# Fitting a minibinder to a charged helical site on a MarR regulator

A surface rich in arginine and lysine poses a chemical problem. These side chains carry their charges at the ends of long, flexible hydrocarbon stems, and a binder that covers them must make up for the water it displaces. Here they share a helical site with serines and glutamates. The target is a MarR-family DNA-binding transcriptional regulator from Loktanella salsilacus, and the design is a 75-residue minibinder.

Target sequence: MTHDLPPFDLDGFVPYLLAATAQKLSAQLAAGYQSRFGISIAEWRILVNVGYVSDASVRDIEQRVGLEKSKASRAASRLVEKGYVSKTVDLADRRLIKLALTDKGADLLRQIVPIAKDHSAALEQTLMGDHAVLQRILKQLLQAL

Starting binder: SHPEANRIRKLQVLDFIEQVVDTTDQLYAPDNPRGQAFKAELEASFYRVVALEPGDPAIEDAAQEARDVLAEVLQ

All structures and outcomes here come from computation, and none has been measured.

In the starting model, the binder's first two helices lie against a target stretch that includes K71, S73, R74, S77, R78, E81 and K82. Each trial makes one swap in the template, meaning the best design so far, and is judged against it.

## 1. E18->W

With E18->W, the binder is predicted to hold the target far less firmly. In the template, E18 on helix 1 forms salt bridges with target R74 and R78 and rests against R78. Tryptophan replaces the negative charge with a bulky neutral ring, and the variant has no reliable bound arrangement. Lost charge pairing, crowding or both could be responsible. The template keeps E18.

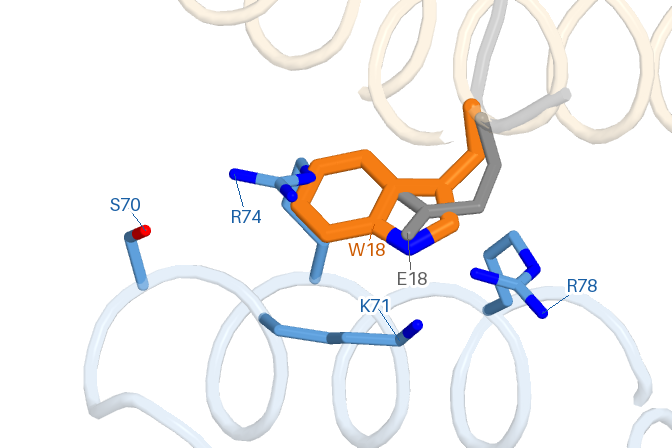
E18->W is overlaid on the earlier pose, with the old side chain gray, the new one orange, and target S70, K71, R74 and R78 blue. Only one of the repeated predictions is pictured each time, with dashes for its possible hydrogen bonds; a bond that most other predictions lack is treated as absent in the text.

## 2. L14->F

When L14->F is present, the binder's hold is expected to loosen greatly. L14, on helix 1, lies against target R78 and E81, whose stems offer nonpolar surface despite their charged tips. Phenylalanine is also hydrophobic, yet the model cannot place this variant with confidence. Its larger, rigid ring may not fit the space that leucine fills, and L14 stays.

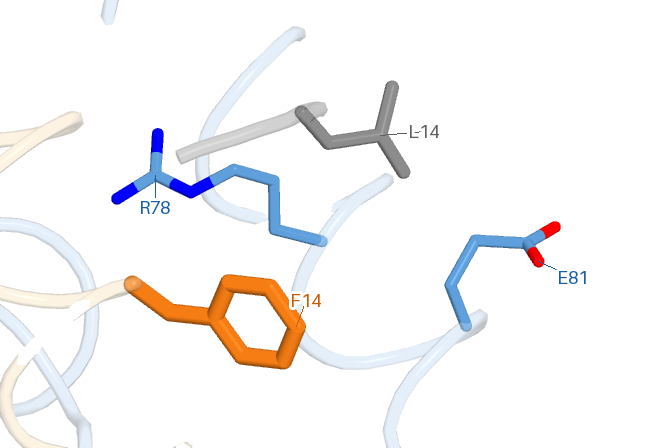
L14->F is superimposed on the earlier pose beside target R78 and E81.

## 3. E43->R

If we introduce E43->R in the binder, we see much looser predicted binding. Binder E43 reaches from helix 2 to form a salt bridge with target R74. Reversing its charge probably turns that attraction into repulsion, although the modelled complex is too uncertain to show where the arginine goes. The swap is dropped.

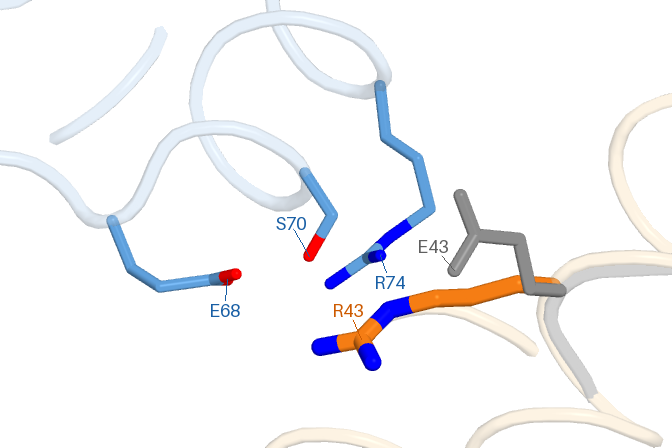
Binder E43->R is laid onto the earlier pose near target E68, S70 and R74.

## 4. K10->R

For K10->R, the predicted binding outlook is negative. K10 on helix 1 makes a salt bridge with target E81, and arginine makes the same pairing. The contacts do not explain the decline, but they illustrate that conserving a charge need not conserve the outcome. The template retains lysine.

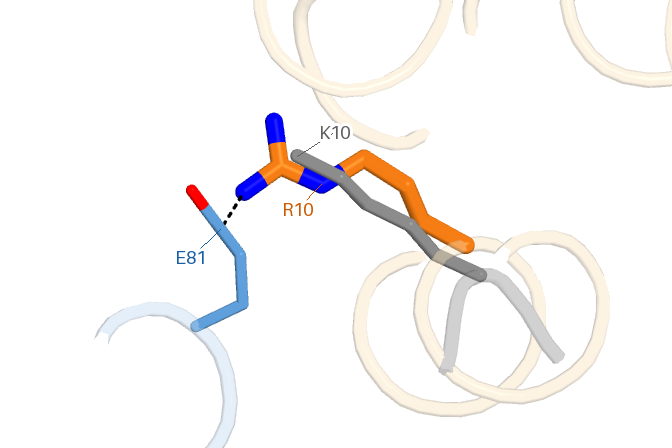
K10->R is shown beside target E81.

## 5. R7->H

With R7->H, the modelled binder holds the target more firmly. R7 on helix 1 puts a positive charge near target K104, which is also positive. Histidine, shorter and mostly neutral, instead settles against target E81 and hydrogen-bonds to both its side chain and its backbone. The new bonds or the relief of repulsion may help in this template. H7 is carried forward.

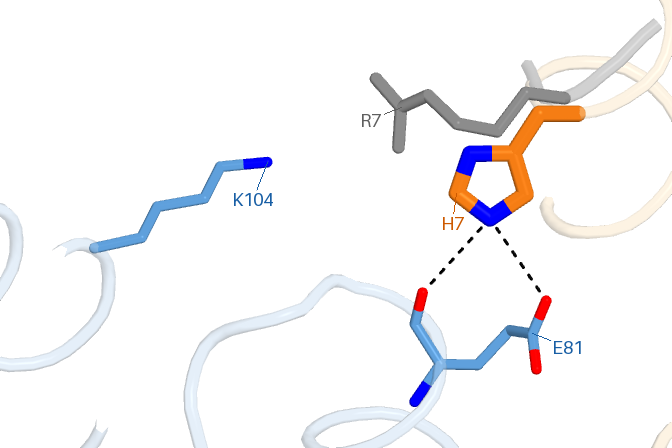
R7->H is shown with target E81 and K104.

## 6. Y47->N

Once Y47->N is present, the computed hold loosens sharply. Y47 on helix 2 hydrogen-bonds to target S73 and leans on target R74. Asparagine can form hydrogen bonds too, but here it keeps no consistent contact with the target. It is probably too short to span the gap, so the template keeps Y47.

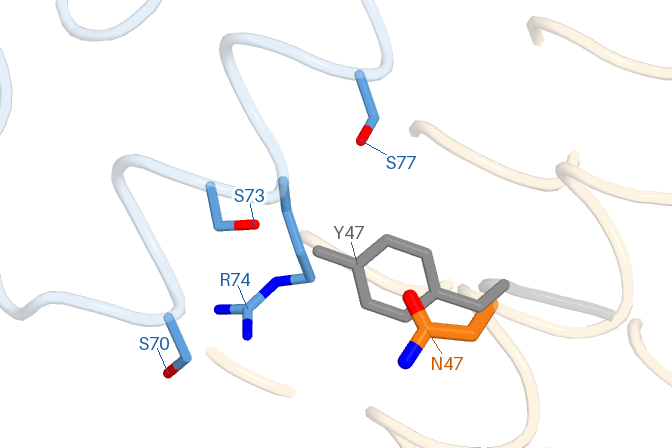
Y47->N appears with target S70, S73, R74 and S77.

## 7. Y47->W

If we introduce Y47->W, the prediction is looser binding. Tryptophan lies against target S73, R74 and S77 but lacks tyrosine's hydrogen bond to S73. The loss is smaller than with asparagine, which suggests that an aromatic ring does part of the job, while tyrosine's hydroxyl or particular shape supplies the rest. Y47 remains.

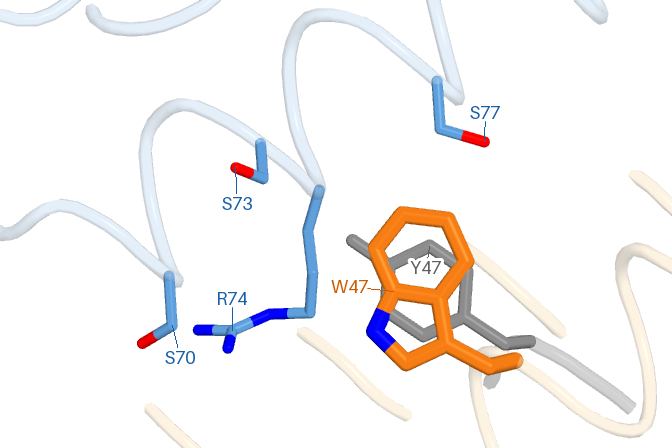
Y47->W is drawn alongside target S70, S73, R74 and S77.

## 8. L11->I

The computed binding outlook for L11->I is positive. On helix 1, both leucine and isoleucine sit against target E81 and K82, so no new partner accounts for the gain. The two are isomers, with isoleucine branching closer to the backbone, and that shape may fit the target's side-chain stems more closely. I11 joins H7 in the template.

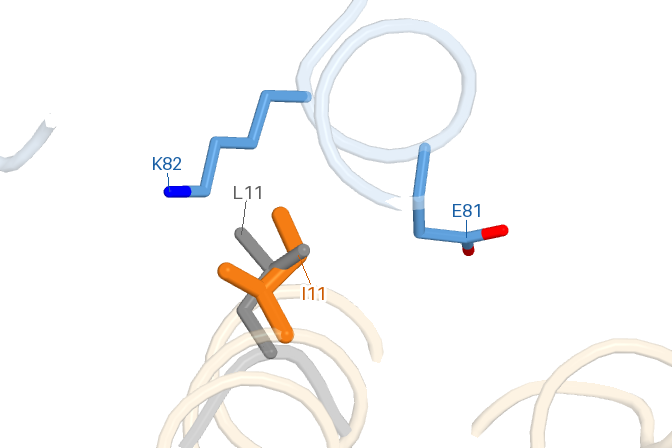
L11->I is shown next to target E81 and K82.

## 9. E18->M

With E18->M, the binder is expected to hold the target much less firmly. In the current template, E18 forms a salt bridge with target R74 and lies against target R78. Methionine is flexible and much nearer to glutamate in size than tryptophan is, yet it too yields no dependable bound model. This points to the missing carboxylate, more than bulk, as the likely cause. E18 stays.

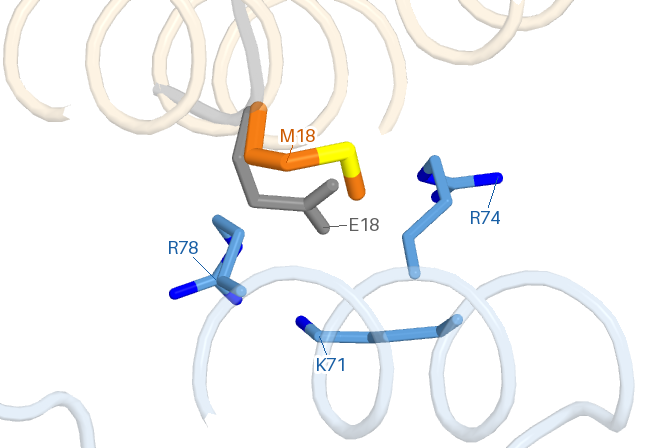
E18->M is overlaid on the earlier pose with target K71, R74 and R78.

## 10. E18->H

When E18->H is present, the predicted hold weakens greatly. Histidine can make hydrogen bonds, but it offers no negative charge to replace glutamate's pairing with target R74, and the variant's placement on the target is uncertain. Polarity alone appears insufficient beside these arginines. The template is unchanged.

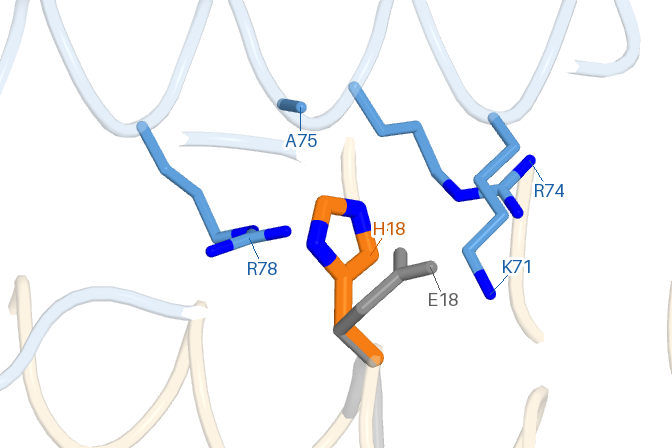
E18->H is set on the earlier pose among target K71, R74, A75 and R78.

## 11. I11->Q

If we introduce I11->Q, we see looser binding in the model. Glutamine still rests against target E81 and K82, but binder H7, one helical turn away, loses both of its hydrogen bonds to E81. A flexible, polar side chain may fit this spot less well and shift the local geometry, so a swap can keep its own partners while disturbing a neighbour's. The template keeps I11.

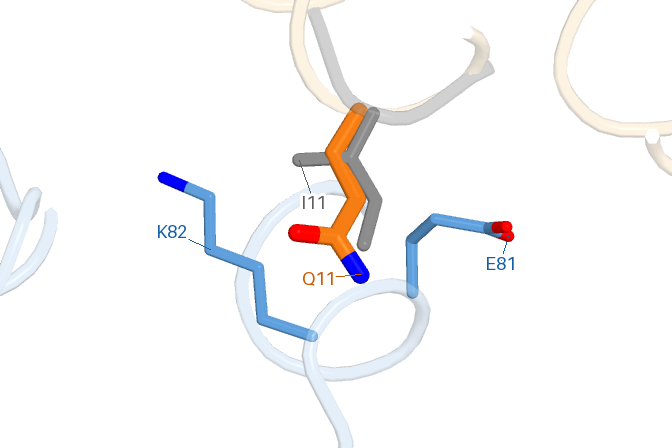
I11->Q appears beside target E81 and K82.

## 12. H7->R

For H7->R, the predicted binding outlook is roughly neutral. Restoring arginine removes the hydrogen bonds to target E81 and returns a positive charge to the vicinity of target K104. The contacts do not explain why this costs so little when the opposite swap helps in trial 5.

The template now contains I11, so histidine's benefit may depend on its neighbours. The result also cautions against blaming the decline in trial 11 wholly on the lost H7 bonds. With no clear gain from reverting, H7 stays.

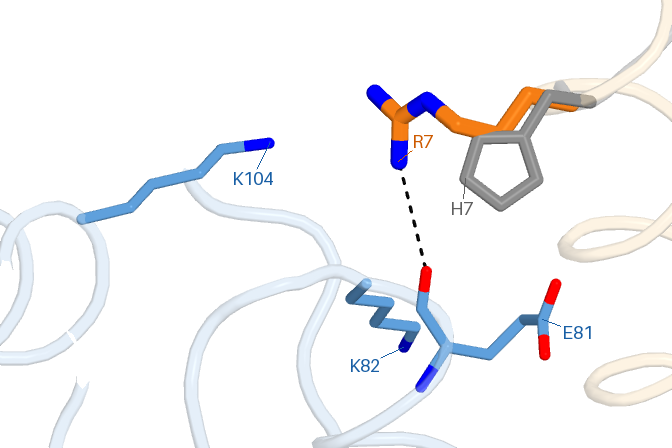
H7->R is drawn with target E81, K82 and K104.

## 13. D15->T

With D15->T, the binder is predicted to hold the target less firmly. D15 on helix 1 forms salt bridges with target R78 and K82, although it also lies near the target's negatively charged E43. Threonine removes that like-charge pairing, but loses both bridges and only grazes R78. The two attractions apparently outweigh the one repulsion, and D15 is retained.

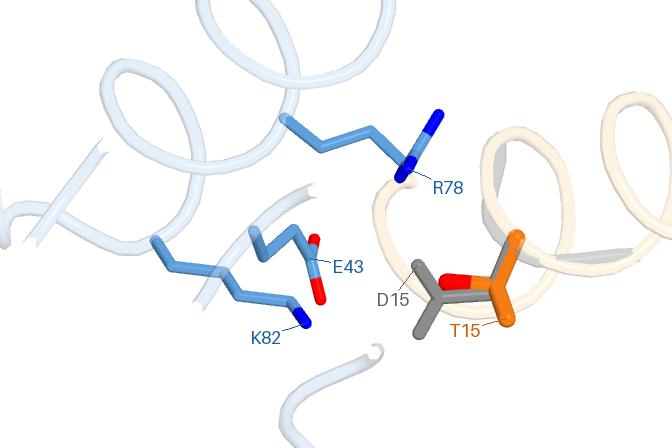
D15->T is shown near target E43, R78 and K82.

## 14. E18->Y

Once E18->Y is present, the hold is expected to become far looser. Tyrosine gives up the salt bridge to target R74. An aromatic ring can in principle stack against arginine, but no convincing complex emerges here. Tryptophan, methionine, histidine and tyrosine differ widely in shape and polarity, so their shared lack of negative charge is the simplest inference. The template keeps E18.

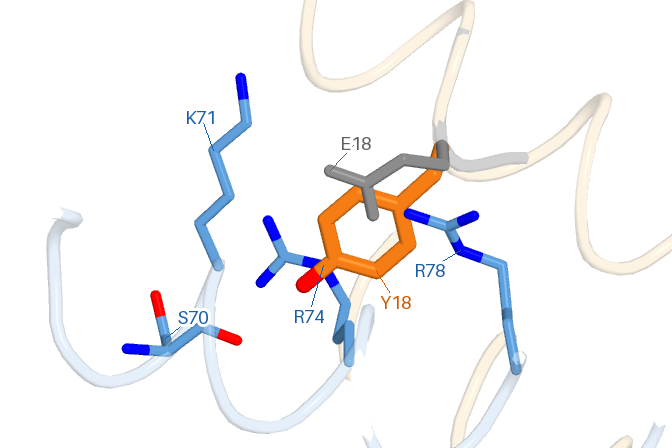
E18->Y is superimposed on the earlier pose near target S70, K71, R74 and R78.

## 15. F46->H

If we introduce F46->H, the computed binding is much looser. F46 on helix 2 lies across target R74, S77 and R78, where a broad nonpolar ring can cover the arginine stems. Histidine is aromatic but smaller and more polar, and the variant finds no well-defined position on the target. Aromatic character alone seems inadequate, so F46 stays.

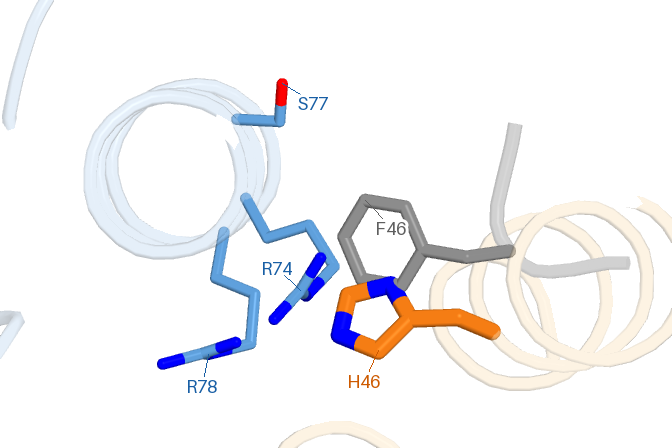
F46->H is shown with target R74, S77 and R78.

## 16. F46->L

The modelled binding outlook for F46->L is strongly negative. Leucine keeps the hydrophobic character but lacks the flat face that phenylalanine presents to target R74, S77 and R78, and the model cannot reliably seat this variant. Together with the histidine result, this suggests that the position needs a ring that is both broad and nonpolar. F46 is retained.

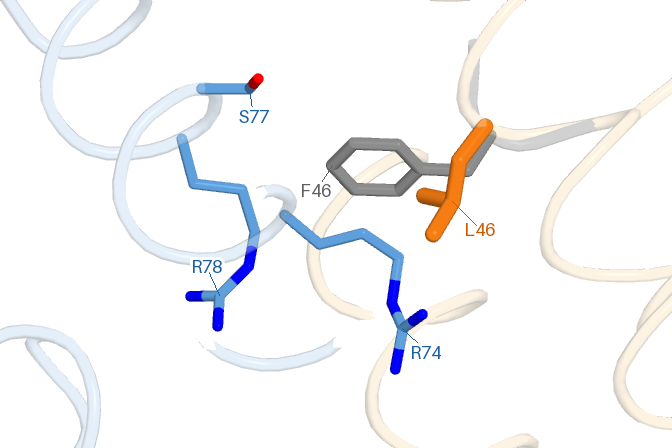
F46->L is laid onto the earlier pose beside target R74, S77 and R78.

## What this target wants from a binder

The best design carries R7->H and L11->I. It is predicted to bind far better than the starting design, and its interface is modelled with confidence.

Final binder: SHPEANHIRKIQVLDFIEQVVDTTDQLYAPDNPRGQAFKAELEASFYRVVALEPGDPAIEDAAQEARDVLAEVLQ

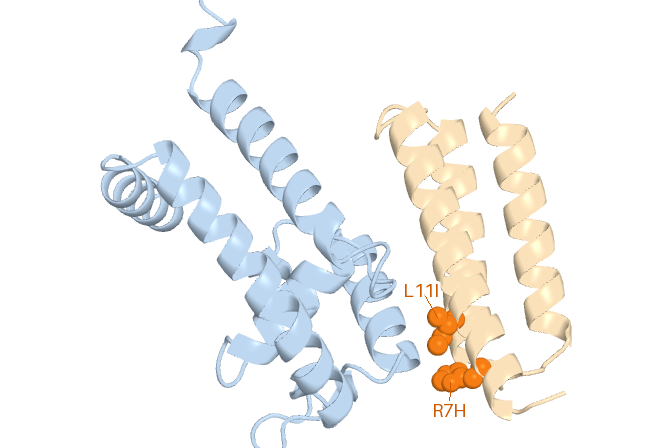
The whole final complex shows the target in pale blue and the binder in pale orange, with the side chains from R7->H and L11->I as orange spheres.

The predictions favor acidic side chains facing the target's basic ones. Binder E18 and E43 both pair with target R74, and every swap tried at either position brings a large predicted loss. Binder D15 pairs with target R78 and K82 and appears worth keeping despite a nearby like charge. Binder D22 pairs with target K71, though its contribution is untested. Opposite target E81, lysine is preferred to arginine at binder position 10.

They also favor closely fitted packing around those charges. On the binder, this means leucine at 14, isoleucine at 11, phenylalanine at 46, and tyrosine at 47, which combines ring contact with a hydrogen bond to target S73. Histidine suits binder position 7, although its advantage over arginine is no longer evident once I11 is present.

The changes to avoid, according to the predictions, are neutralizing or reversing the tested acidic residues, putting a bulky ring at 14 or a polar amide at 11, and shrinking the aromatic side chains at 46 and 47.